An arginine at the end of a target strand stands out at this site, offering a binder both a backbone to pair with and a charged side chain. Helices flank the strand, and the target is a pyrroline-5-carboxylate reductase family protein from an unclassified Streptomyces, possibly just one domain of it.

Target sequence: MGVIALFGAGEMGEALLAGLVRSGHEPAGILVVEPRAEHAQRLREEYGITTAPARKAAEPAETVLIVVRPQDVPGLLAAIAPHLRPDCLLVSGRPASRRD

The starting design, an 87-residue minibinder, is the first incumbent: RRRRAIDELNRAADRAVARVAAELGILPIPFSLDPDDEPNKEELLRGATPAQFRRMREIARVIREAFGPAVAERLFPPELLEEEEEQ

Computed backbone of the complex, before any changes:
């Protein structure tokens, strides 16, 4: 039951957060990186999780969930890779494409 | 056209994750909610230690809870979706 860092709290990220809680993960062990202050506050209130800057979320994490926009992934990884634990899981997800 | 540009960004993001994981010697677990993407389920299990396997099962369960059983079955081999509580 290690620390989980969730990068990105858009539609996919919030679905993952809900899935973590429903799977029995302790909210106190979930660190969410969401720079939009109003959104971050809502997530703390609704899910009881902690929000944190990227480095502070990455350092303790045993599992890292990357669900930011694809254009943001390389920069995020450059910023956090030096701080990742050697035994962490690096999970990355991408949304379904729209066909309109 | 727009789809092609989004696909290129997604591939670049996947490559960045894979490169960082390889440089650090950590386990990458990519997944896609796009039903047109073809996951390589067997590659996911290659080289996993028993401890990594258990953690991967936890992630697969989370994805099942987040996105539903059909999505999870498309993304993960059955070994990661088995419930340990079943007797």
């Amino acid at each position: 039951m290690g620390v989980i860092a969730l990068f990105g709290a858009g539609e996919m990220g919030e679905a993952l957060l809900a899935g973590l809680v429903r799977s029995g993960h302790e909210p106190a062990g979930i660190l969410v990186v969401e720079p939009r202050a109003e959104h971050a506050q809502r997530l703390r209130e609704e899910y009881g999780i902690t929000t944190a800057p990227a480095r502070k979320a990455a350092e303790p994490a045993e599992t890292v969930l990357i669900v930011v926009r694809p254009q943001d992934v390389p920069g995020l990884l450059a910023a956090i890779a030096p701080h990742l634990r050697p035994d962490c899981l690096l999970v990355s997800g991408r949304p379904a494409s729209r066909r309109d | 056209r727009r789809r092609r540009a989004i696909d290129e960004l997604n591939r670049a993001a996947d490559r960045a994750v894979a490169r960082v994981a390889a440089e650090l010697g950590i386990l990458p677990i990519p997944f896609s909610l796009d039903p047109d993407d073809e996951p390589n389920k067997e590659e996911l299990l290659r080289g996993a230690t028993p401890a990594q396997f258990r953690r991967m099962r936890e992630i697969a369960r989370v994805i099942r809870e987040a996105f539903g059983p059909a999505v999870a079955e498309r993304l993960f081999p059955p070994e990661l979706l088995e419930e340990e509580e079943e007797q």

All structures and binding outcomes here are computed, and no experiment backs them. Each variant is built on the incumbent, the best design so far, and every substitution is in the binder.

## Positions 36 and 62

Binder Asp36 has no steady contact, while Val62, in the third helix, touches target Leu20. Do Asp36 to Trp and Val62 to Trp compromise predicted binding?

Yes, they do. Trp36 reaches target Ser97 and Arg99, and Trp62 spreads over Ile4, Leu20, His25 and Thr63. The added contacts do not explain the loss, though the bulky rings may fit awkwardly.

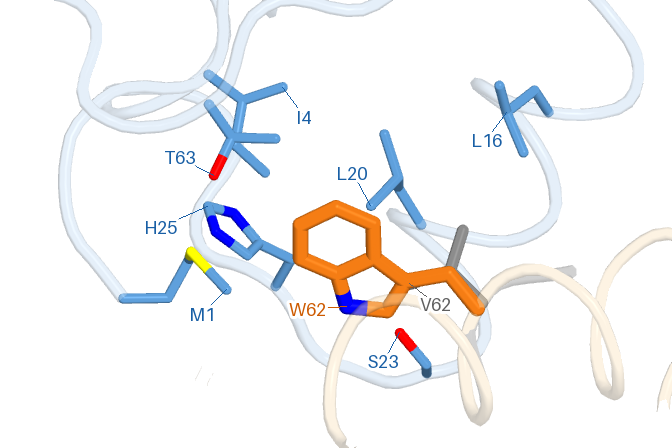
Val62 to Trp near target Ile4, Leu20, His25 and Thr63, with the old side chain gray, the new one orange and target residues blue. Only one of the repeated predictions is pictured each time, with dashes for its possible hydrogen bonds; the text counts only contacts that most of the models share.

## Positions 29, 30 and 55

Binder Ile29 lies against target Leu89 and Val91, Pro30 grazes Ser92, and Arg55 touches Leu89 and hydrogen-bonds to the Glu62 and Asp87 backbones. True or false: Ile29 to Val, Pro30 to Val and Arg55 to Lys leave predicted binding about equal?

True, so the incumbent stays. Both valines keep their predecessors' contacts, and Lys55 retains target Asp87 and Leu89. These largely conservative changes seem tolerated, even though binder Leu27 loses its hold on the target strand.

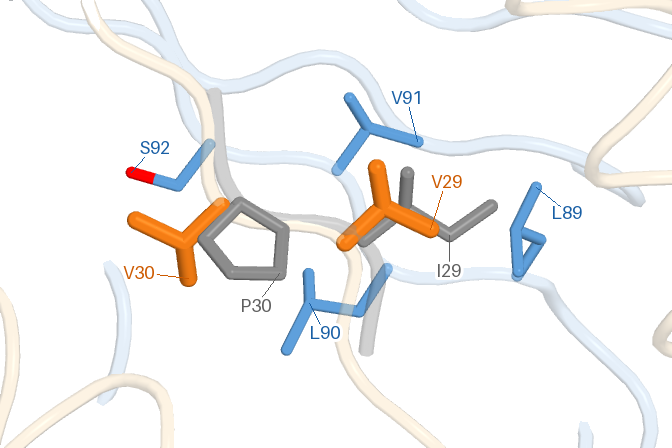
Ile29 to Val and Pro30 to Val beside target Leu89, Leu90, Val91 and Ser92.

## Positions 10, 31 and 33

Binder Asn10 touches target Pro70 and Arg94. Phe31 covers Met12 and the target strand from Val91 to Gly93, while Leu33 meets Met12, Pro95 and Ala96. Are Asn10 to Glu, Phe31 to Leu and Leu33 to Arg good or bad for predicted binding?

Bad. Leu31 keeps its partners, but Glu10 retains only target Pro70, and Arg33 only Ala96, losing a backbone hydrogen bond to Arg94. A charge probably suits this nonpolar patch poorly.

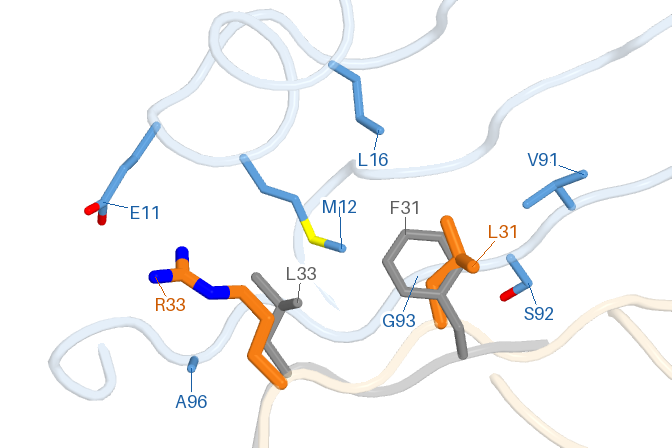
Phe31 to Leu and Leu33 to Arg near target Met12, Val91 and Ala96.

## Positions 31 and 67

Binder Phe31 and Phe67 share target Met12, with Phe67 also covering Ala15 and Leu16. Do Phe31 to Leu and Phe67 to Arg hurt modelled binding?

Yes, badly. Arg67 finds no steady partner, and Leu31 keeps its backbone pairing but packs only against target Val91. Removing both rings likely dismantles the hydrophobic cluster around Met12.

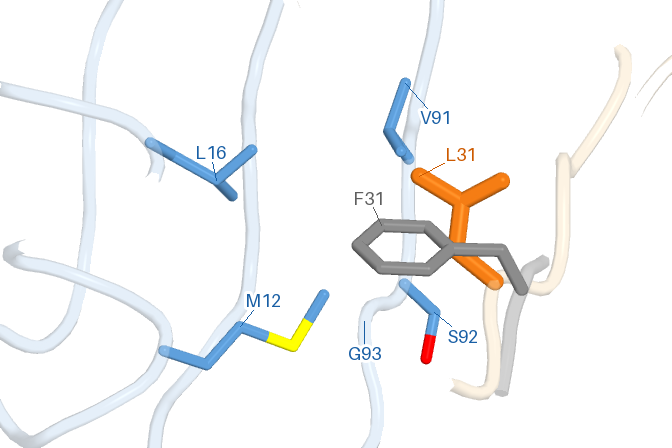
Phe31 to Leu near target Met12, Leu16 and Val91.

## Positions 7 and 33

Binder Asp7 brushes target Ser97, and Leu33 sits against Met12, Pro95 and Ala96. Do Asp7 to Ala and Leu33 to Ala make a stronger predicted binder, a weaker one, or no change?

A weaker one. Ala7 has no steady contact, and Ala33 only skims the target, without the backbone bond to Arg94. The leucine's reach probably helps pin down the loop after the binder's strand.

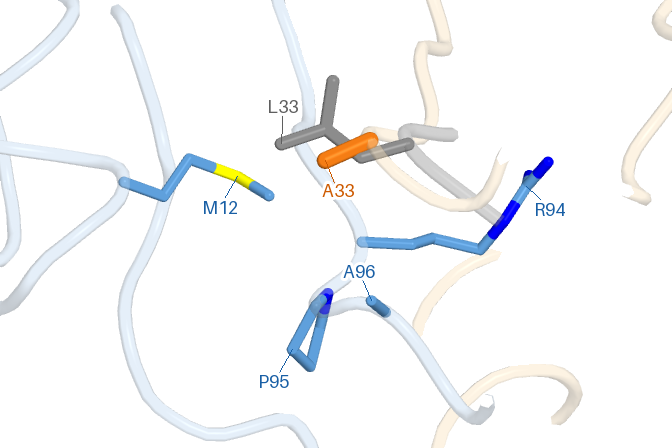
Leu33 to Ala near target Met12, Arg94, Pro95 and Ala96.

## Positions 14, 24 and 27

Binder Asp14 forms a salt bridge with target Arg94, Leu24 touches Leu84, and Leu27 touches Leu89. Do Asp14 to Ile, Leu24 to Met and Leu27 to Val do anything to predicted binding?

Yes, they weaken it. Met24 adds target Ala81, but Val27 loses Leu89, and Ile14 merely rests against Arg94. The missing charge pair is a plausible cause.

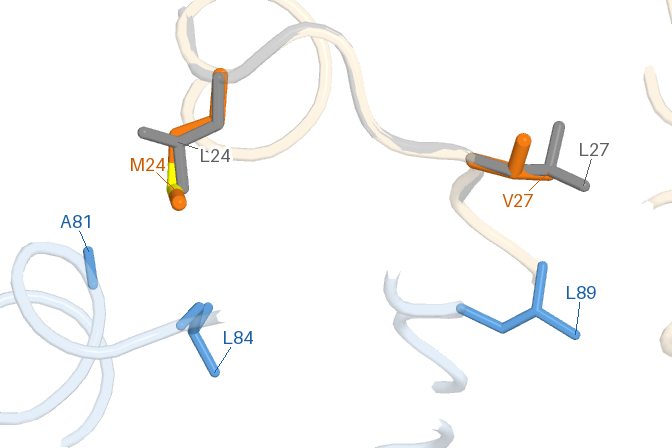
Leu27 to Val and Leu24 to Met near target Ala81, Leu84 and Leu89.

## Positions 36, 55 and 66

Binder Asp36 has no steady partner, Arg55 bonds to the target backbone at Glu62 and Asp87, and Ala66 nestles against Ala15 and Leu16. Do Asp36 to Ser, Arg55 to Phe and Ala66 to Arg compromise computed binding?

Yes, severely. Ser36 stays unengaged, Phe55 trades the hydrogen bonds for a mostly nonpolar patch around target Leu20 and Leu65, and Arg66 pairs with Glu11. Binder Ile59, Val62 and Glu65 all lose contacts, suggesting a displaced third helix.

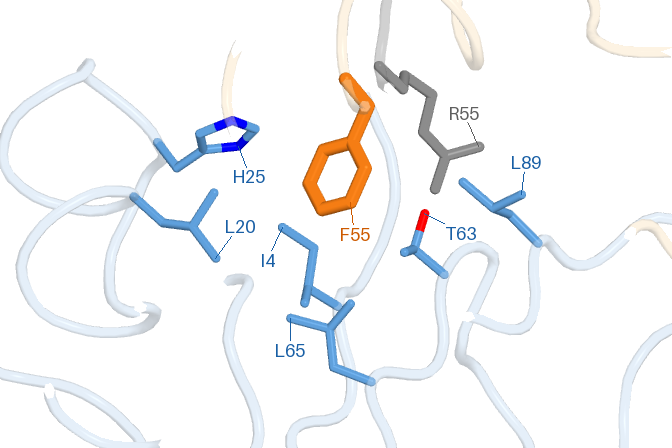
Arg55 to Phe near target Ile4, Leu20, His25, Thr63, Leu65 and Leu89, with the old binder laid onto the new pose.

## Positions 55 and 59

Near Arg55 and its hydrogen bonds to the target backbone, binder Ile59 rests on target Val91. True or false: with Arg55 to Ala and Ile59 to His, the variant is predicted to bind about as well as the incumbent?

False; it fares far worse. The complex cannot be placed reliably, so new contacts are unknown. Losing a polar anchor while putting histidine against a nonpolar surface may unseat the helix.

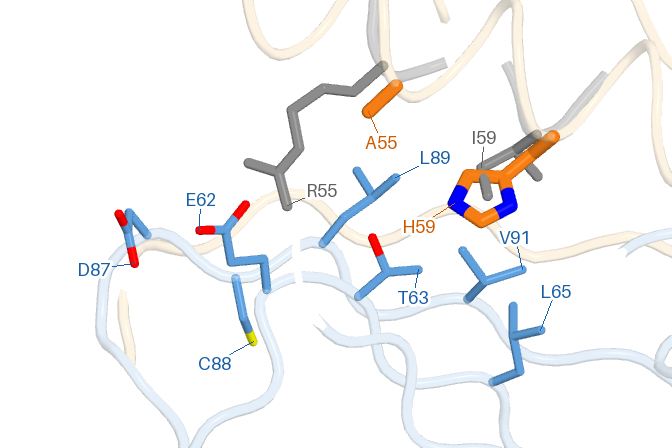
Ile59 to His and Arg55 to Ala near target Glu62, Asp87, Leu89 and Val91.

## Positions 26, 34 and 63

Binder Ile26 touches target Pro86 and Leu90, Asp34 hydrogen-bonds to Ser97, and Ile63 grazes Leu16. Good or bad for modelled binding: Ile26 to Phe, Asp34 to Glu and Ile63 to Phe?

Bad. Phe26 shifts to target Cys88 and Leu89, Glu34 keeps Ser97, and Phe63 meets Leu16 and Val91. Binder Leu33 loses target Pro95, so the larger side chains may disturb the fit, but no single cause is clear.

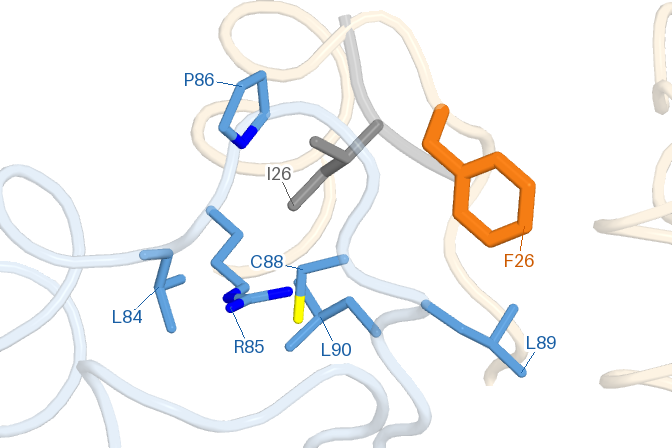
Ile26 to Phe near target Pro86, Cys88, Leu89 and Leu90.

## Positions 14, 65 and 66

Binder Asp14 and Glu65 form salt bridges with target Arg94 and Arg22 respectively, and Ala66 touches Ala15 and Leu16. Do Asp14 to Glu, Glu65 to Gln and Ala66 to Leu hurt predicted binding?

Yes, greatly. Both bridges vanish. Leu66 adds target Gly19, but binder Phe67 loses its hold on Met12, Ala15 and Leu16. The larger residue at 66 may prop the helices apart.

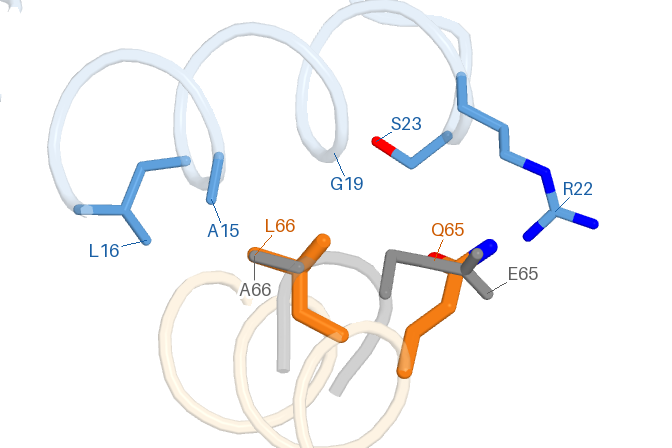
Ala66 to Leu and Glu65 to Gln near target Ala15, Leu16, Gly19 and Arg22.

## Positions 27 and 29

Binder Leu27 and Ile29 pair with the target strand and touch Leu89, with Ile29 also reaching Val91. Do Leu27 to Lys and Ile29 to Val make a stronger predicted binder, a weaker one, or no change?

A stronger one, and it becomes the incumbent. Both positions keep their contacts, while binder Met56 gains target Leu89 and Arg61 bonds to the Ser23 backbone. Lysine's hydrocarbon stem can plausibly replace leucine while its charge faces water, though the contacts only partly explain the gain.

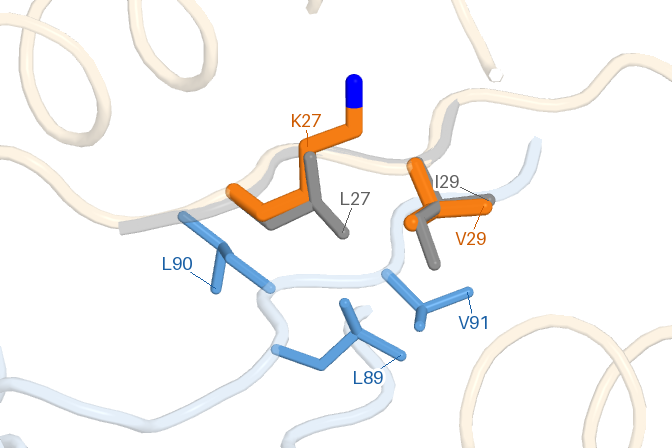
Ile29 to Val and Leu27 to Lys beside target Leu89, Leu90 and Val91.

## Positions 17, 30 and 37

Binder Val17 sits among target Leu77, Leu90 and Ser92, Pro30 brushes Ser92, and Asp37 pairs with Arg94. Do Val17 to Ala, Pro30 to Val and Asp37 to Glu do anything to computed binding?

Yes, they weaken it. Val30 and Glu37 preserve the old contacts, whereas Ala17 hardly reaches its neighbours. An underfilled hydrophobic pocket is the likeliest reason.

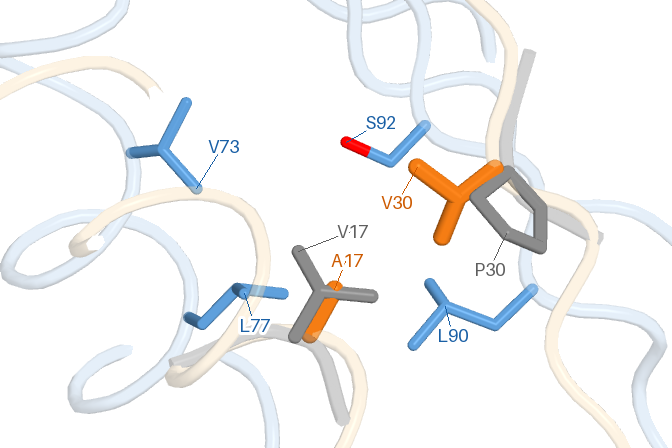
Val17 to Ala and Pro30 to Val near target Leu77, Leu90 and Ser92.

## Positions 6, 20 and 67

Binder Ile6 has no steady contact, Val20 touches target Leu77, and Phe67 covers Met12, Ala15 and Leu16. Do Ile6 to Glu, Val20 to Thr and Phe67 to Trp compromise predicted binding?

No, they improve it, and all three pass into the new incumbent. Glu6 stays clear of the target, Thr20 adds target Leu90, and Trp67 keeps the same partners. Its broader ring may cover them better, although the credit is shared.

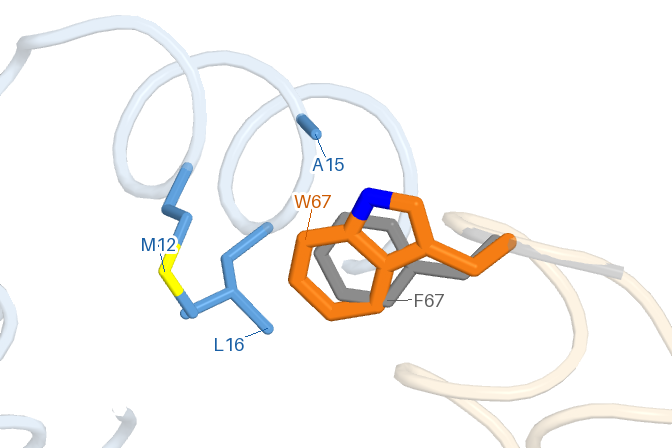
Phe67 to Trp against target Met12, Ala15 and Leu16.

## Positions 30 and 67

Binder Pro30 skims target Ser92, and Trp67 lies over Met12, Ala15 and Leu16. True or false: Pro30 to Asp and Trp67 to Phe leave modelled binding about equal?

False; the variant is predicted to bind worse. Both positions keep their partners, while binder Gln52 loses target Leu89 and Ala66 regains Leu16. The result fits a preference for tryptophan, but Asp30 could also be responsible.

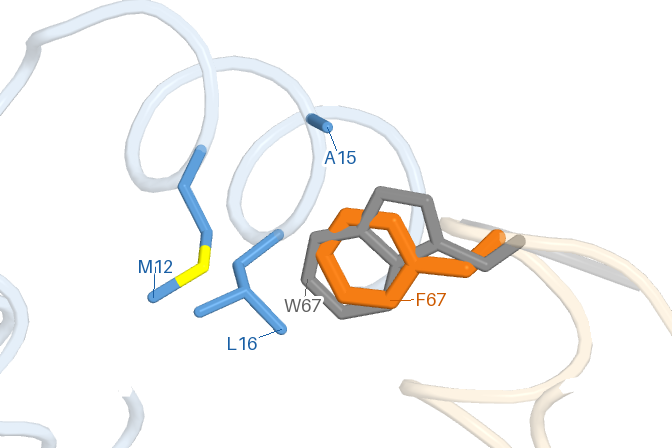
Trp67 to Phe against target Met12, Ala15 and Leu16.

## Positions 2 and 37

Binder Arg2 grazes target Arg98, and Asp37 has a salt bridge to Arg94. Are Arg2 to Asp and Asp37 to Ser good or bad for predicted binding?

Neither, and the incumbent stays. The new residues make no steady contact. This bridge seems dispensable, perhaps because binder Asp14 still pairs with the same arginine.

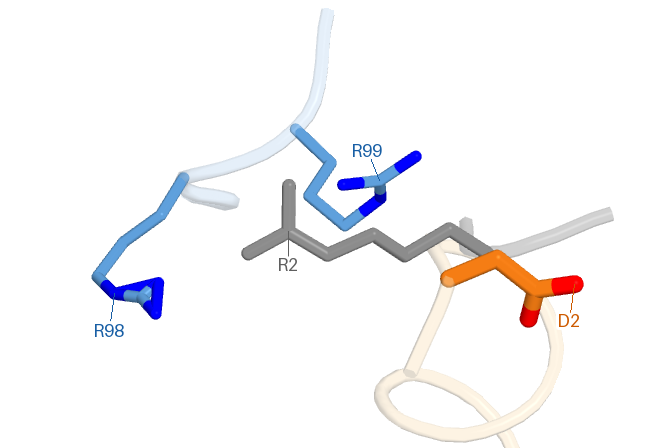
Arg2 to Asp near target Arg98 and Arg99.

## Positions 31 and 63

Binder Phe31 fits against target Met12 and Val91 to Gly93, while Ile63 brushes Leu16. Do Phe31 to Tyr and Ile63 to Val hurt computed binding?

Yes, sharply. Both keep the same partners, so contacts do not explain it. Tyrosine's hydroxyl may be buried without a hydrogen bond, or the smaller valine may loosen the binder's own packing.

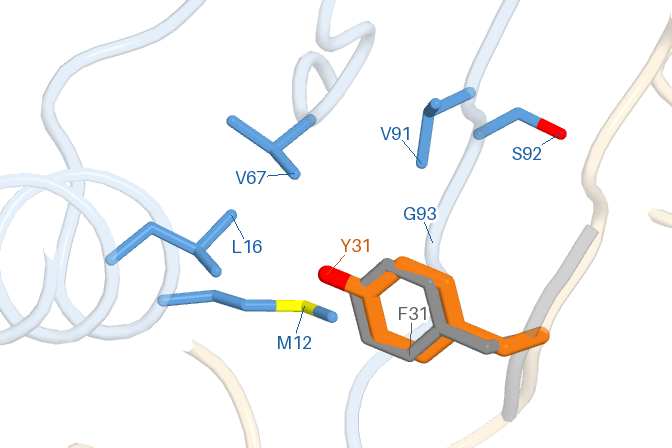
Phe31 to Tyr near target Met12, Leu16, Val67 and Val91.

## Positions 31 and 66

Binder Phe31 packs against target Met12 and pairs its backbone with Ser92 and Arg94, and Ala66 touches Ala15. Do Phe31 to Asn and Ala66 to Tyr make a stronger predicted binder, a weaker one, or no change?

A much weaker one. Asn31 touches only target Ser92, and its backbone pairing is gone. Tyr66 turns to target Gly19 and Arg22, while binder Trp67 reaches Val67 and Gly93, apparently moving into the vacated space. A small polar residue probably cannot hold this cluster together.

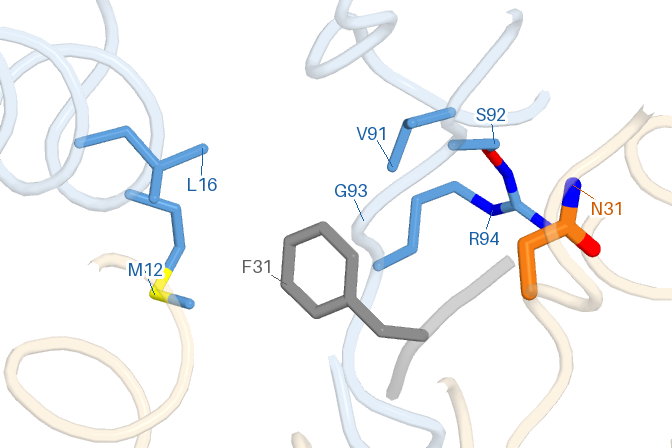
Phe31 to Asn near target Met12, Val91, Ser92, Gly93 and Arg94.

## What the target wants

The best design carries Ile6 to Glu, Val20 to Thr, Leu27 to Lys, Ile29 to Val and Phe67 to Trp. Its modelled interface is confident, and it is predicted to bind better than the start.

Final sequence: RRRRAEDELNRAADRAVARTAAELGIKPVPFSLDPDDEPNKEELLRGATPAQFRRMREIARVIREAWGPAVAERLFPPELLEEEEEQ

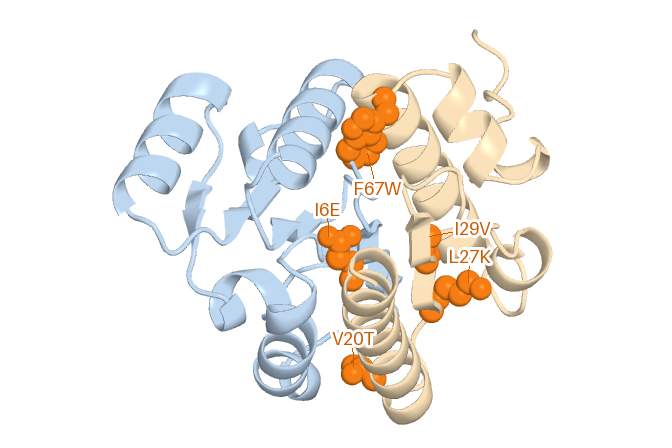
The whole final complex, with the target pale blue, the binder pale orange and side chains that differ from the start as orange spheres.

The predictions favor a binder strand whose residues 27, 29, 31 and 33 pair with the backbone of target Leu90, Ser92 and Arg94. Around target Met12 they favor a hydrophobic cluster of Phe31, Leu33 and a large aromatic at 67, preferably tryptophan. On the binder's first helix, Val17 fills the pocket by target Leu77 and Leu90, and Asp14 meets Arg94. The third helix appears to need a long basic residue at 55, a nonpolar one at 59, and modest side chains at 62 and 66.

Since substitutions were always tested in groups, these preferences are inferences. The predictions argue against replacing Phe31, shrinking 17 or 33, putting charge into the cluster around target Met12, and adding bulk at 62 or 66 merely to gain contacts.